The target is a DUF2007 domain-containing protein from Pseudomonadota, or possibly one domain of it. Its binding site combines helical surfaces with nearby strand and loop segments, and the binder is a helical miniprotein of 93 residues.

Target sequence: MKRIYSEPNPIFIYQIKELLEEKGIASIIKNEHLSGGVGELPPTEVWPELWVVDKDDIAPAKRVVDEFMLSIKANPQTWKCIGCGEEIEGQFNICWSCGQESTSK

Starting binder: SNRRKELYRFLLEILIDNMDSIMRELRENFPGNEEGREIEEVARRSKKTIEEFLEKLEGVDGGDEEALEFYRPFIRQMTRMYWKLQEKIEELQ

Predicted starting complex, target first:
Amino acid sequence: MKRIYSEPNPIFIYQIKELLEEKGIASIIKNEHLSGGVGELPPTEVWPELWVVDKDDIAPAKRVVDEFMLSIKANPQTWKCIGCGEEIEGQFNICWSCGQESTSK
Amino acid sequence: SNRRKELYRFLLEILIDNMDSIMRELRENFPGNEEGREIEEVARRSKKTIEEFLEKLEGVDGGDEEALEFYRPFIRQMTRMYWKLQEKIEELQ
Repeated sequence: MKRIYSEPNPIFIYQIKELLEEKGIASIIKNEHLSGGVGELPPTEVWPELWVVDKDDIAPAKRVVDEFMLSIKANPQTWKCIGCGEEIEGQFNICWSCGQESTSK
Repeated sequence: SNRRKELYRFLLEILIDNMDSIMRELRENFPGNEEGREIEEVARRSKKTIEEFLEKLEGVDGGDEEALEFYRPFIRQMTRMYWKLQEKIEELQ
């Protein structure tokens, strides 16, 4: 097994694991704990860790991690919500502020 | 599946905690900062929307995979919102 990802906030690791499962890549999460808020991070040795079981899956699993993190960091064009007027990133069809769906997509 | 519904409930709850942590960090470390108040307001509105989606999720049958698929892009959107708010807080340092 090989550790491919570790992060104190569990919001990322479980989404990545779901993507790995869709691609048929066997994985386990070690140290399954809910981290607290900003400024109260647990020690690194107890951070959630994502491990790939089969060494032949390491490279494709790392690509899944990289693609996921790229999607989180992207800076796309925006559209304006007709319900509340907030700017919404173009890859999303839902307004973060009021929950309105975009029908223009 | 019931497992997928449970996962999405768990992730939405984490996102709510994440927004609360952002608001607490700003209140404790940047009181009176105007940009901090703007970040806090975005976090508060995001939390409200996440709570509304969590409430709707409770009424979704675990076997309704199409309904559950709707939540995946929303969870990604709120995860990205959390990332952006953290970046903005780091800029206040």

Every structure and every effect on binding described here comes from computation, not experiment. Each mutant is built on, and compared with, the best design so far, called the incumbent. Replacements are always in the binder.

Is R72Y+R80K deleterious to binding of the target? Yes, it is predicted to be. On the binder's third helix, R72 forms salt bridges with target E18 and E22, which an uncharged tyrosine cannot keep. K80 retains the bridge to target E89 but makes fewer backbone hydrogen bonds than arginine and leaves target F92. Either loss could matter.

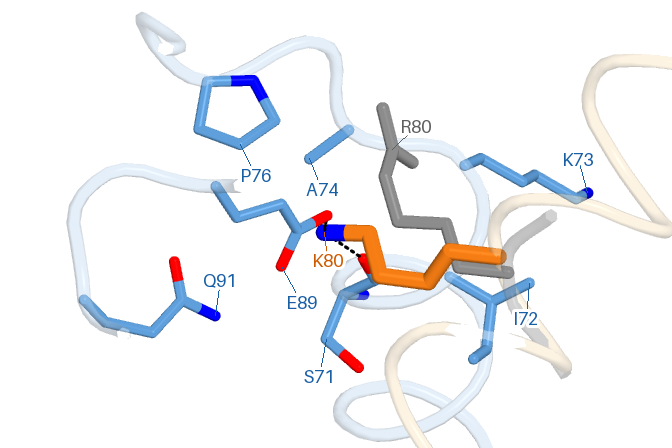
R80K near target S71, I72, A74 and E89, with the old side chain gray, the new one orange and target residues blue. These views use one predicted model apiece and draw its polar contacts as dashes; the text goes by what most predictions agree on, which may be fewer bonds.

Would E52D+F74E+M81F strengthen the binder's grip? No, the modelled grip weakens. F81 spreads from target W96 onto I88, E89 and F92, while E74 trades a hydrophobic contact with target I94 for a hydrogen bond to Q91. D52 makes no lasting contact. The pose shifts and the first helix loses contacts with target Y14, which may outweigh the gains.

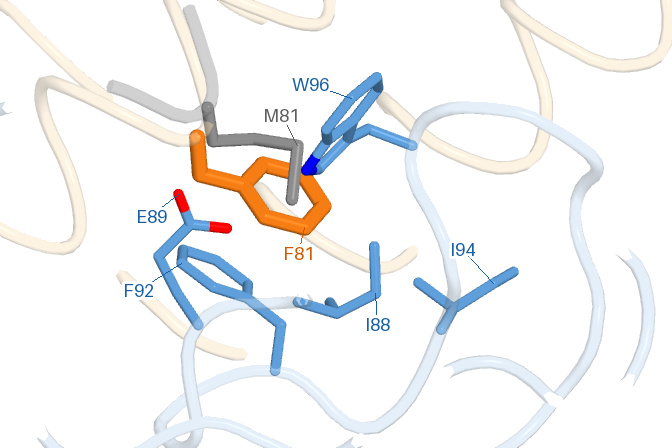
M81F near target I88, E89, F92 and W96, with the old binder overlaid on the new pose.

Does R4A+L11A+S46A weaken or strengthen binding? It weakens predicted binding greatly, and no reliable pose emerges. Binder R4 and S46 only graze the target, whereas L11, on the first helix, rests against target I11 and Y14. Shrinking that hydrophobic side chain is the likeliest cause, though it is not tested alone.

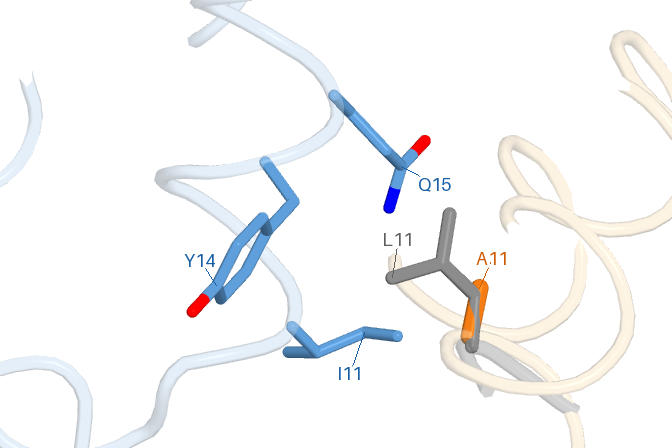
L11A near target I11, Y14 and Q15, with the mutant overlaid on the earlier pose.

Does P73S+W83Y+E90K make this a weaker binder? No, a stronger one is predicted, and it becomes the incumbent. Y83 keeps the tryptophan's contacts with target I72 and K73 but gives up F12 and M69. S73, like the proline, just brushes target F92, and position 90 stays off the interface. The contacts do not explain the gain, although removing a proline may steady the third helix.

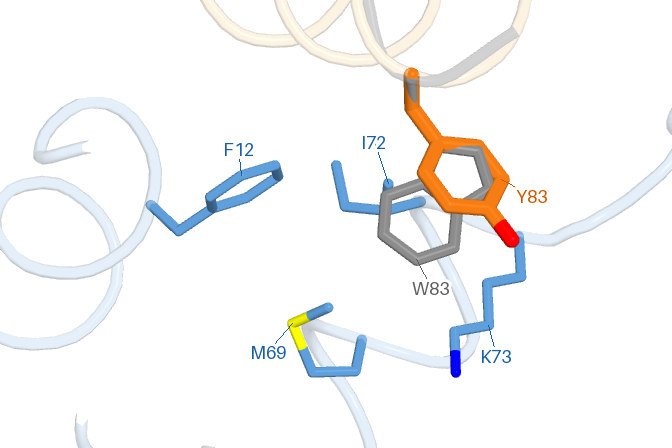
W83Y near target F12, M69, I72 and K73.

Is E52D+F70Y a stronger binder than the incumbent? No, it is computed to be about equivalent and is not kept. Y70 lies against target I94 and E101 just as phenylalanine does, so its hydroxyl seems to add little. Neither acid at binder position 52 holds a contact.

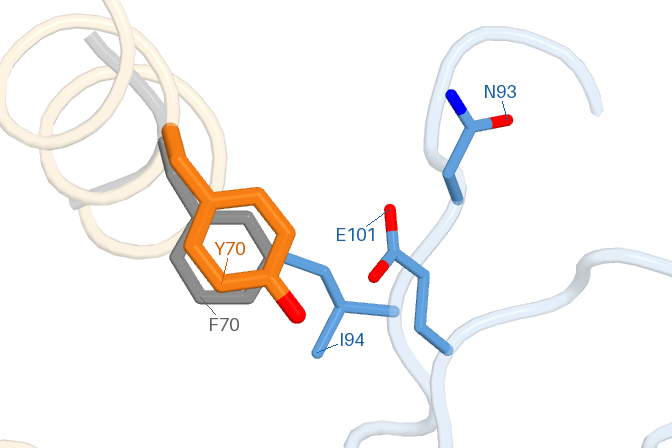
F70Y near target N93, I94 and E101.

How would R80Y+Y82E change engagement with the target? It weakens predicted engagement. Y80 hydrogen-bonds to target E89 but loses the salt bridge and arginine's bonds to the backbone of target S71, I72 and A74. E82 still bonds to target N9 but has no ring to lay against N9 and F12. Both losses plausibly contribute.

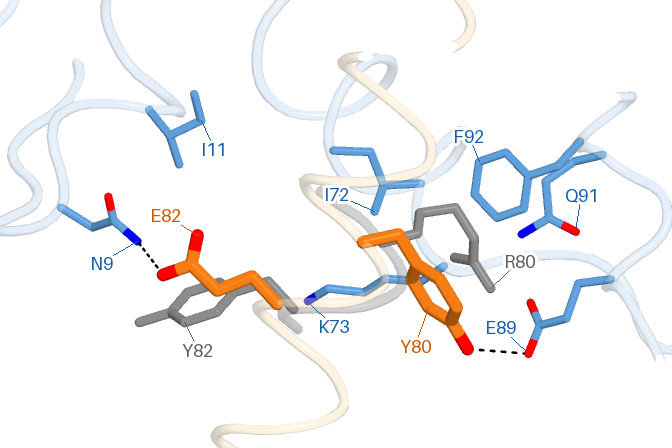
R80Y+Y82E near target N9, I11, I72, E89 and F92.

Is R72K+T79L deleterious to binding? Yes, severely so in the prediction, which yields no dependable pose. Binder T79 nestles among target I11, F12 and I72 and hydrogen-bonds to Q15. Leucine is bulkier and cannot make that bond. Lysine keeps the charge at position 72 but may not reproduce arginine's bridge to target E22.

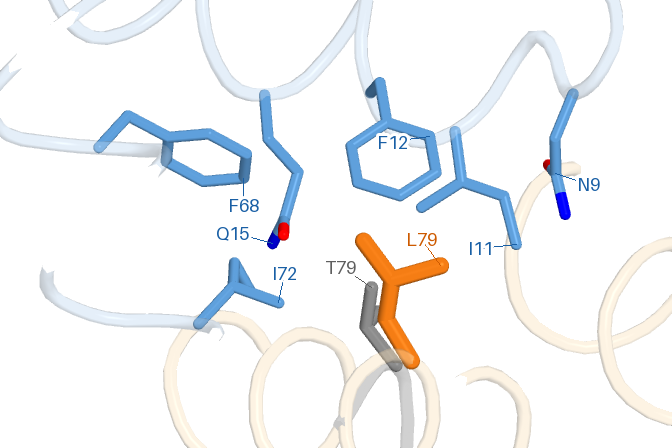
T79L near target I11, F12, Q15 and I72.

Would R45K+R72N+F74L tighten the grip? No, the modelled grip is far weaker. On the second helix, K45 still touches target W96 but loses arginine's bridge to E86 and bond to S97. N72 exchanges the bridge to target E22 for bonds to Q15, and L74 keeps contact with target I94. Losing salt bridges on both sides of the site is a likely cause.

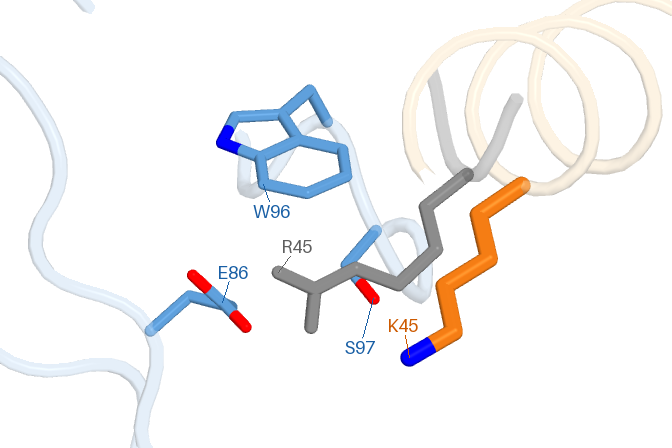
R45K near target E86, W96 and S97.

Does R72N+Q77F weaken or strengthen binding? It sharply weakens computed binding. N72 drops the bridge to target E22 and finds no other partner. F77 leans on target E89 and W96, abandoning glutamine's contact with F92 and bond to the I94 backbone. The pose moves and the first helix loses contacts with target Y14 and E18, so the new packing apparently fails to compensate.

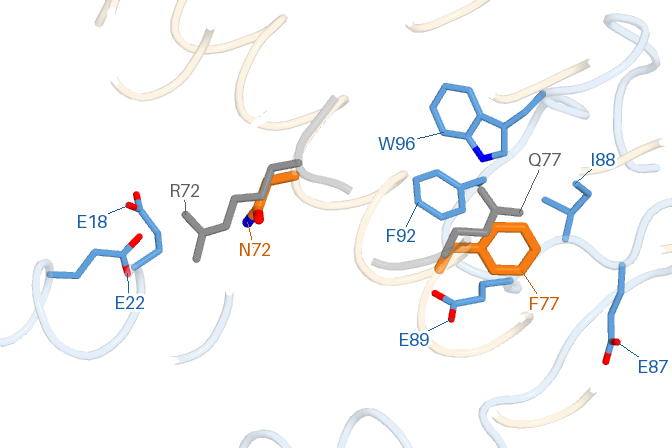
R72N+Q77F near target E18, E22, E89, F92 and W96.

Does E52R+R72E+M78S make this a weaker binder? Yes, weaker by prediction. E72 puts a negative charge where arginine pairs with target E22, and S78 loses methionine's contact with target W96. R52 only skims the target loop around S97, probably too little to offset either loss.

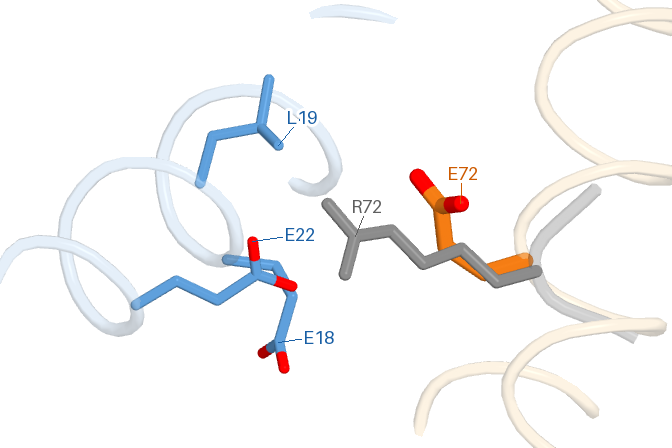
R72E near target E18, L19 and E22.

Is I22V+Q77S a stronger binder than the incumbent? Yes, it is predicted to be stronger, and it takes over. S77 keeps contact with target F92 and hydrogen-bonds to E89 instead of the I94 backbone. Binder F70 and S73 now also rest on target F92, suggesting that the small serine lets the helix settle against that ring. Position 22 stays off the interface, though an indirect effect is possible.

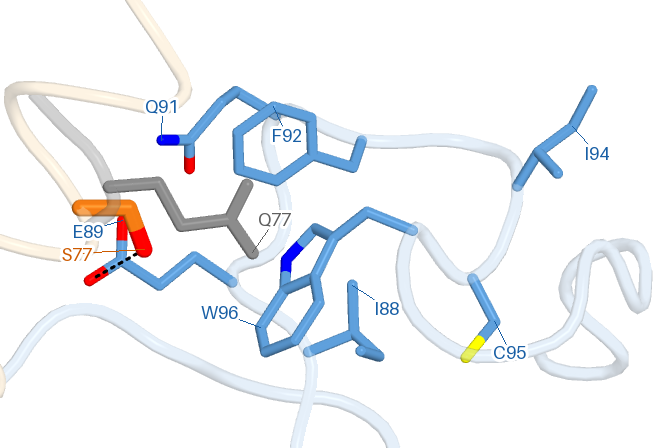
Q77S near target E89, F92, I94 and W96.

How would F53L+M81R change engagement? It strengthens modelled engagement, and both replacements are carried forward. M81 has no lasting contact in the incumbent, whereas R81 forms a salt bridge with target E86 and bonds to the E87 backbone. L53 largely withdraws from target W96, which binder F70 now touches. A positive charge facing this acidic strand is the likelier source of the gain.

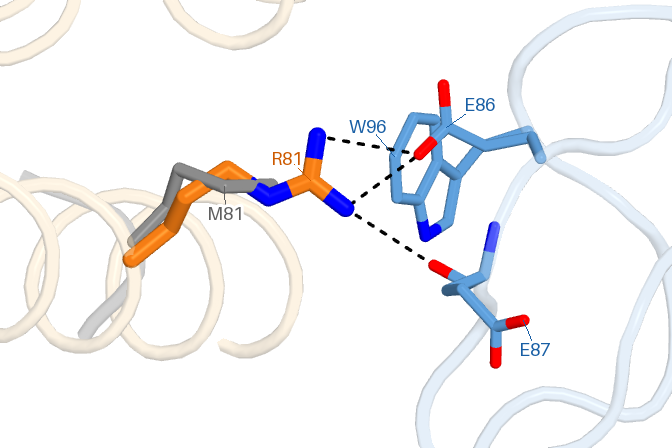
M81R near target E86, E87 and W96.

Is L15Y+R72S deleterious to binding? Yes, it is predicted to be highly deleterious. S72 loses the bridge to target E22. On the first helix, Y15 stays on target I11 and bonds to Q15, but binder R76 loses its own bond to Q15, and contacts with target N9 and P10 disappear. The larger ring may crowd this patch.

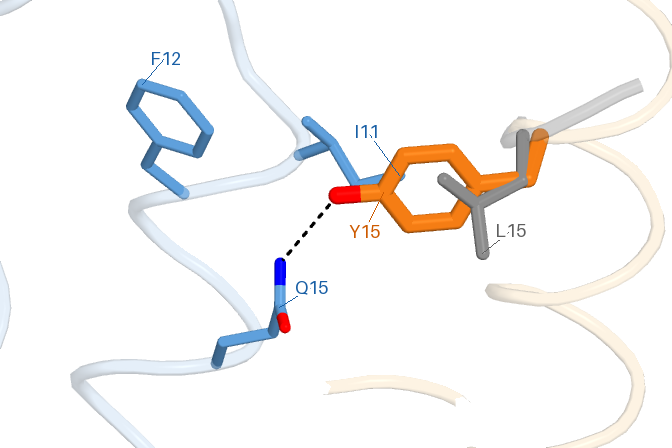
L15Y near target I11, F12 and Q15.

Would F70W+T79V+R81H strengthen the grip? No, the computed grip is much weaker. V79 is about threonine's size but lacks the hydroxyl that bonds to target Q15, and it leaves I72. H81 lies on target F92 and W96 instead of bridging to E86, while W70 moves from those rings to target N93 and I94. The lost polar pairings may be responsible.

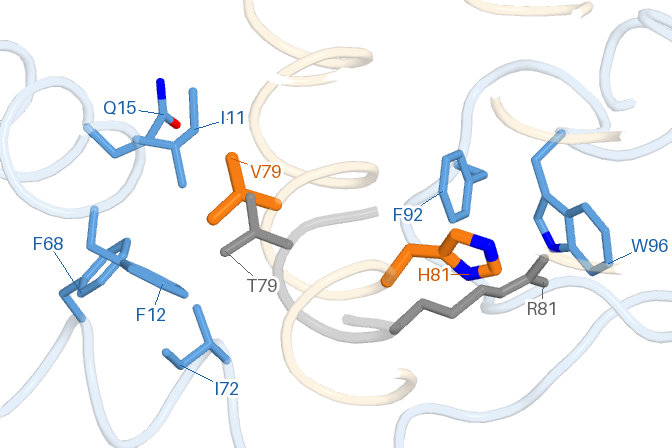
T79V+R81H near target I11, F12, Q15, F92 and W96.

Does L53F+T79I weaken or strengthen binding? It weakens predicted binding by a wide margin. F53 regains the contact with target W96 seen in the previous incumbent. I79 still fits against target I11, F12 and I72 but touches Q15 without a hydrogen bond. Together with the leucine and valine mutants, this suggests that threonine's hydroxyl matters.

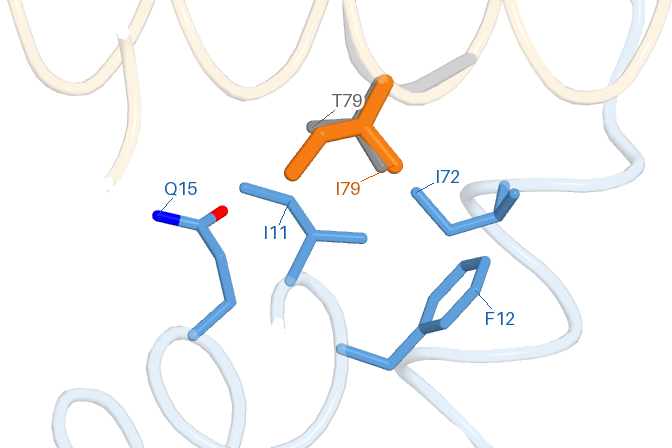
T79I near target I11, F12, Q15 and I72.

Does R3K+Y8W+R80K make this a weaker binder? Yes, far weaker in the model. On the first helix, K3 loses the bridge to target E21, and W8 touches target E18 without tyrosine's hydrogen bond. K80 keeps the bridge to target E89 but loses P76 and the bond to the S71 backbone. These conservative replacements each remove a polar link, and the losses may add up.

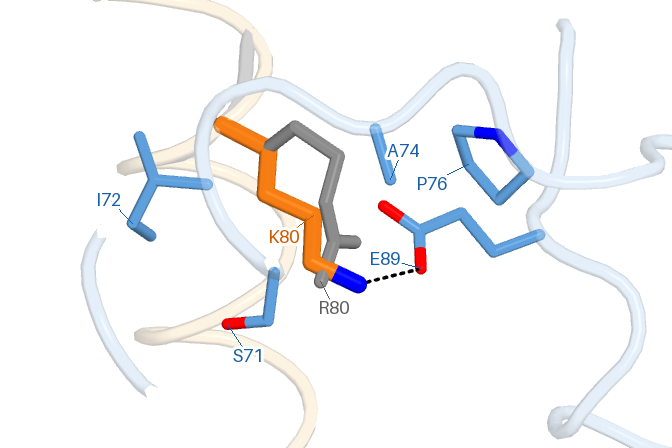
R80K near target S71, I72, P76 and E89.

The best design overall carries I22V+F53L+P73S+Q77S+M81R+W83Y+E90K. It has a confidently modelled interface and is predicted to bind far better than the start.

Final binder: SNRRKELYRFLLEILIDNMDSVMRELRENFPGNEEGREIEEVARRSKKTIEELLEKLEGVDGGDEEALEFYRSFIRSMTRRYYKLQEKIKELQ

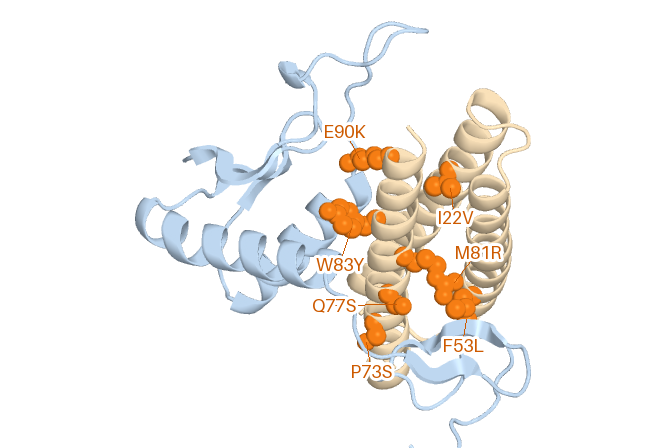
The whole final complex, with the target pale blue, the binder pale orange and side chains that differ from the start as orange spheres.

What does this target want from a binder? The predictions favor arginines facing its acidic residues: binder R72 at target E22, R80 at E89, and R45 and R81 at E86. They favor hydrophobic binder L7, F10, L11, I14 and L15 over target P10, I11 and Y14, with binder Y8 bonding to target E18. Around target F92 and W96, they favor binder F70, F74 and M78 beside small serines at 73 and 77. Binder position 79 appears to need threonine, which combines snug packing with a bond to target Q15.

The predictions disfavor purely hydrophobic side chains at binder position 79, shrinking L11, bulky rings at 15 or 77, and replacing the interface arginines, even with lysine. Every mutant combines several replacements, so each preference for a single position remains an inference.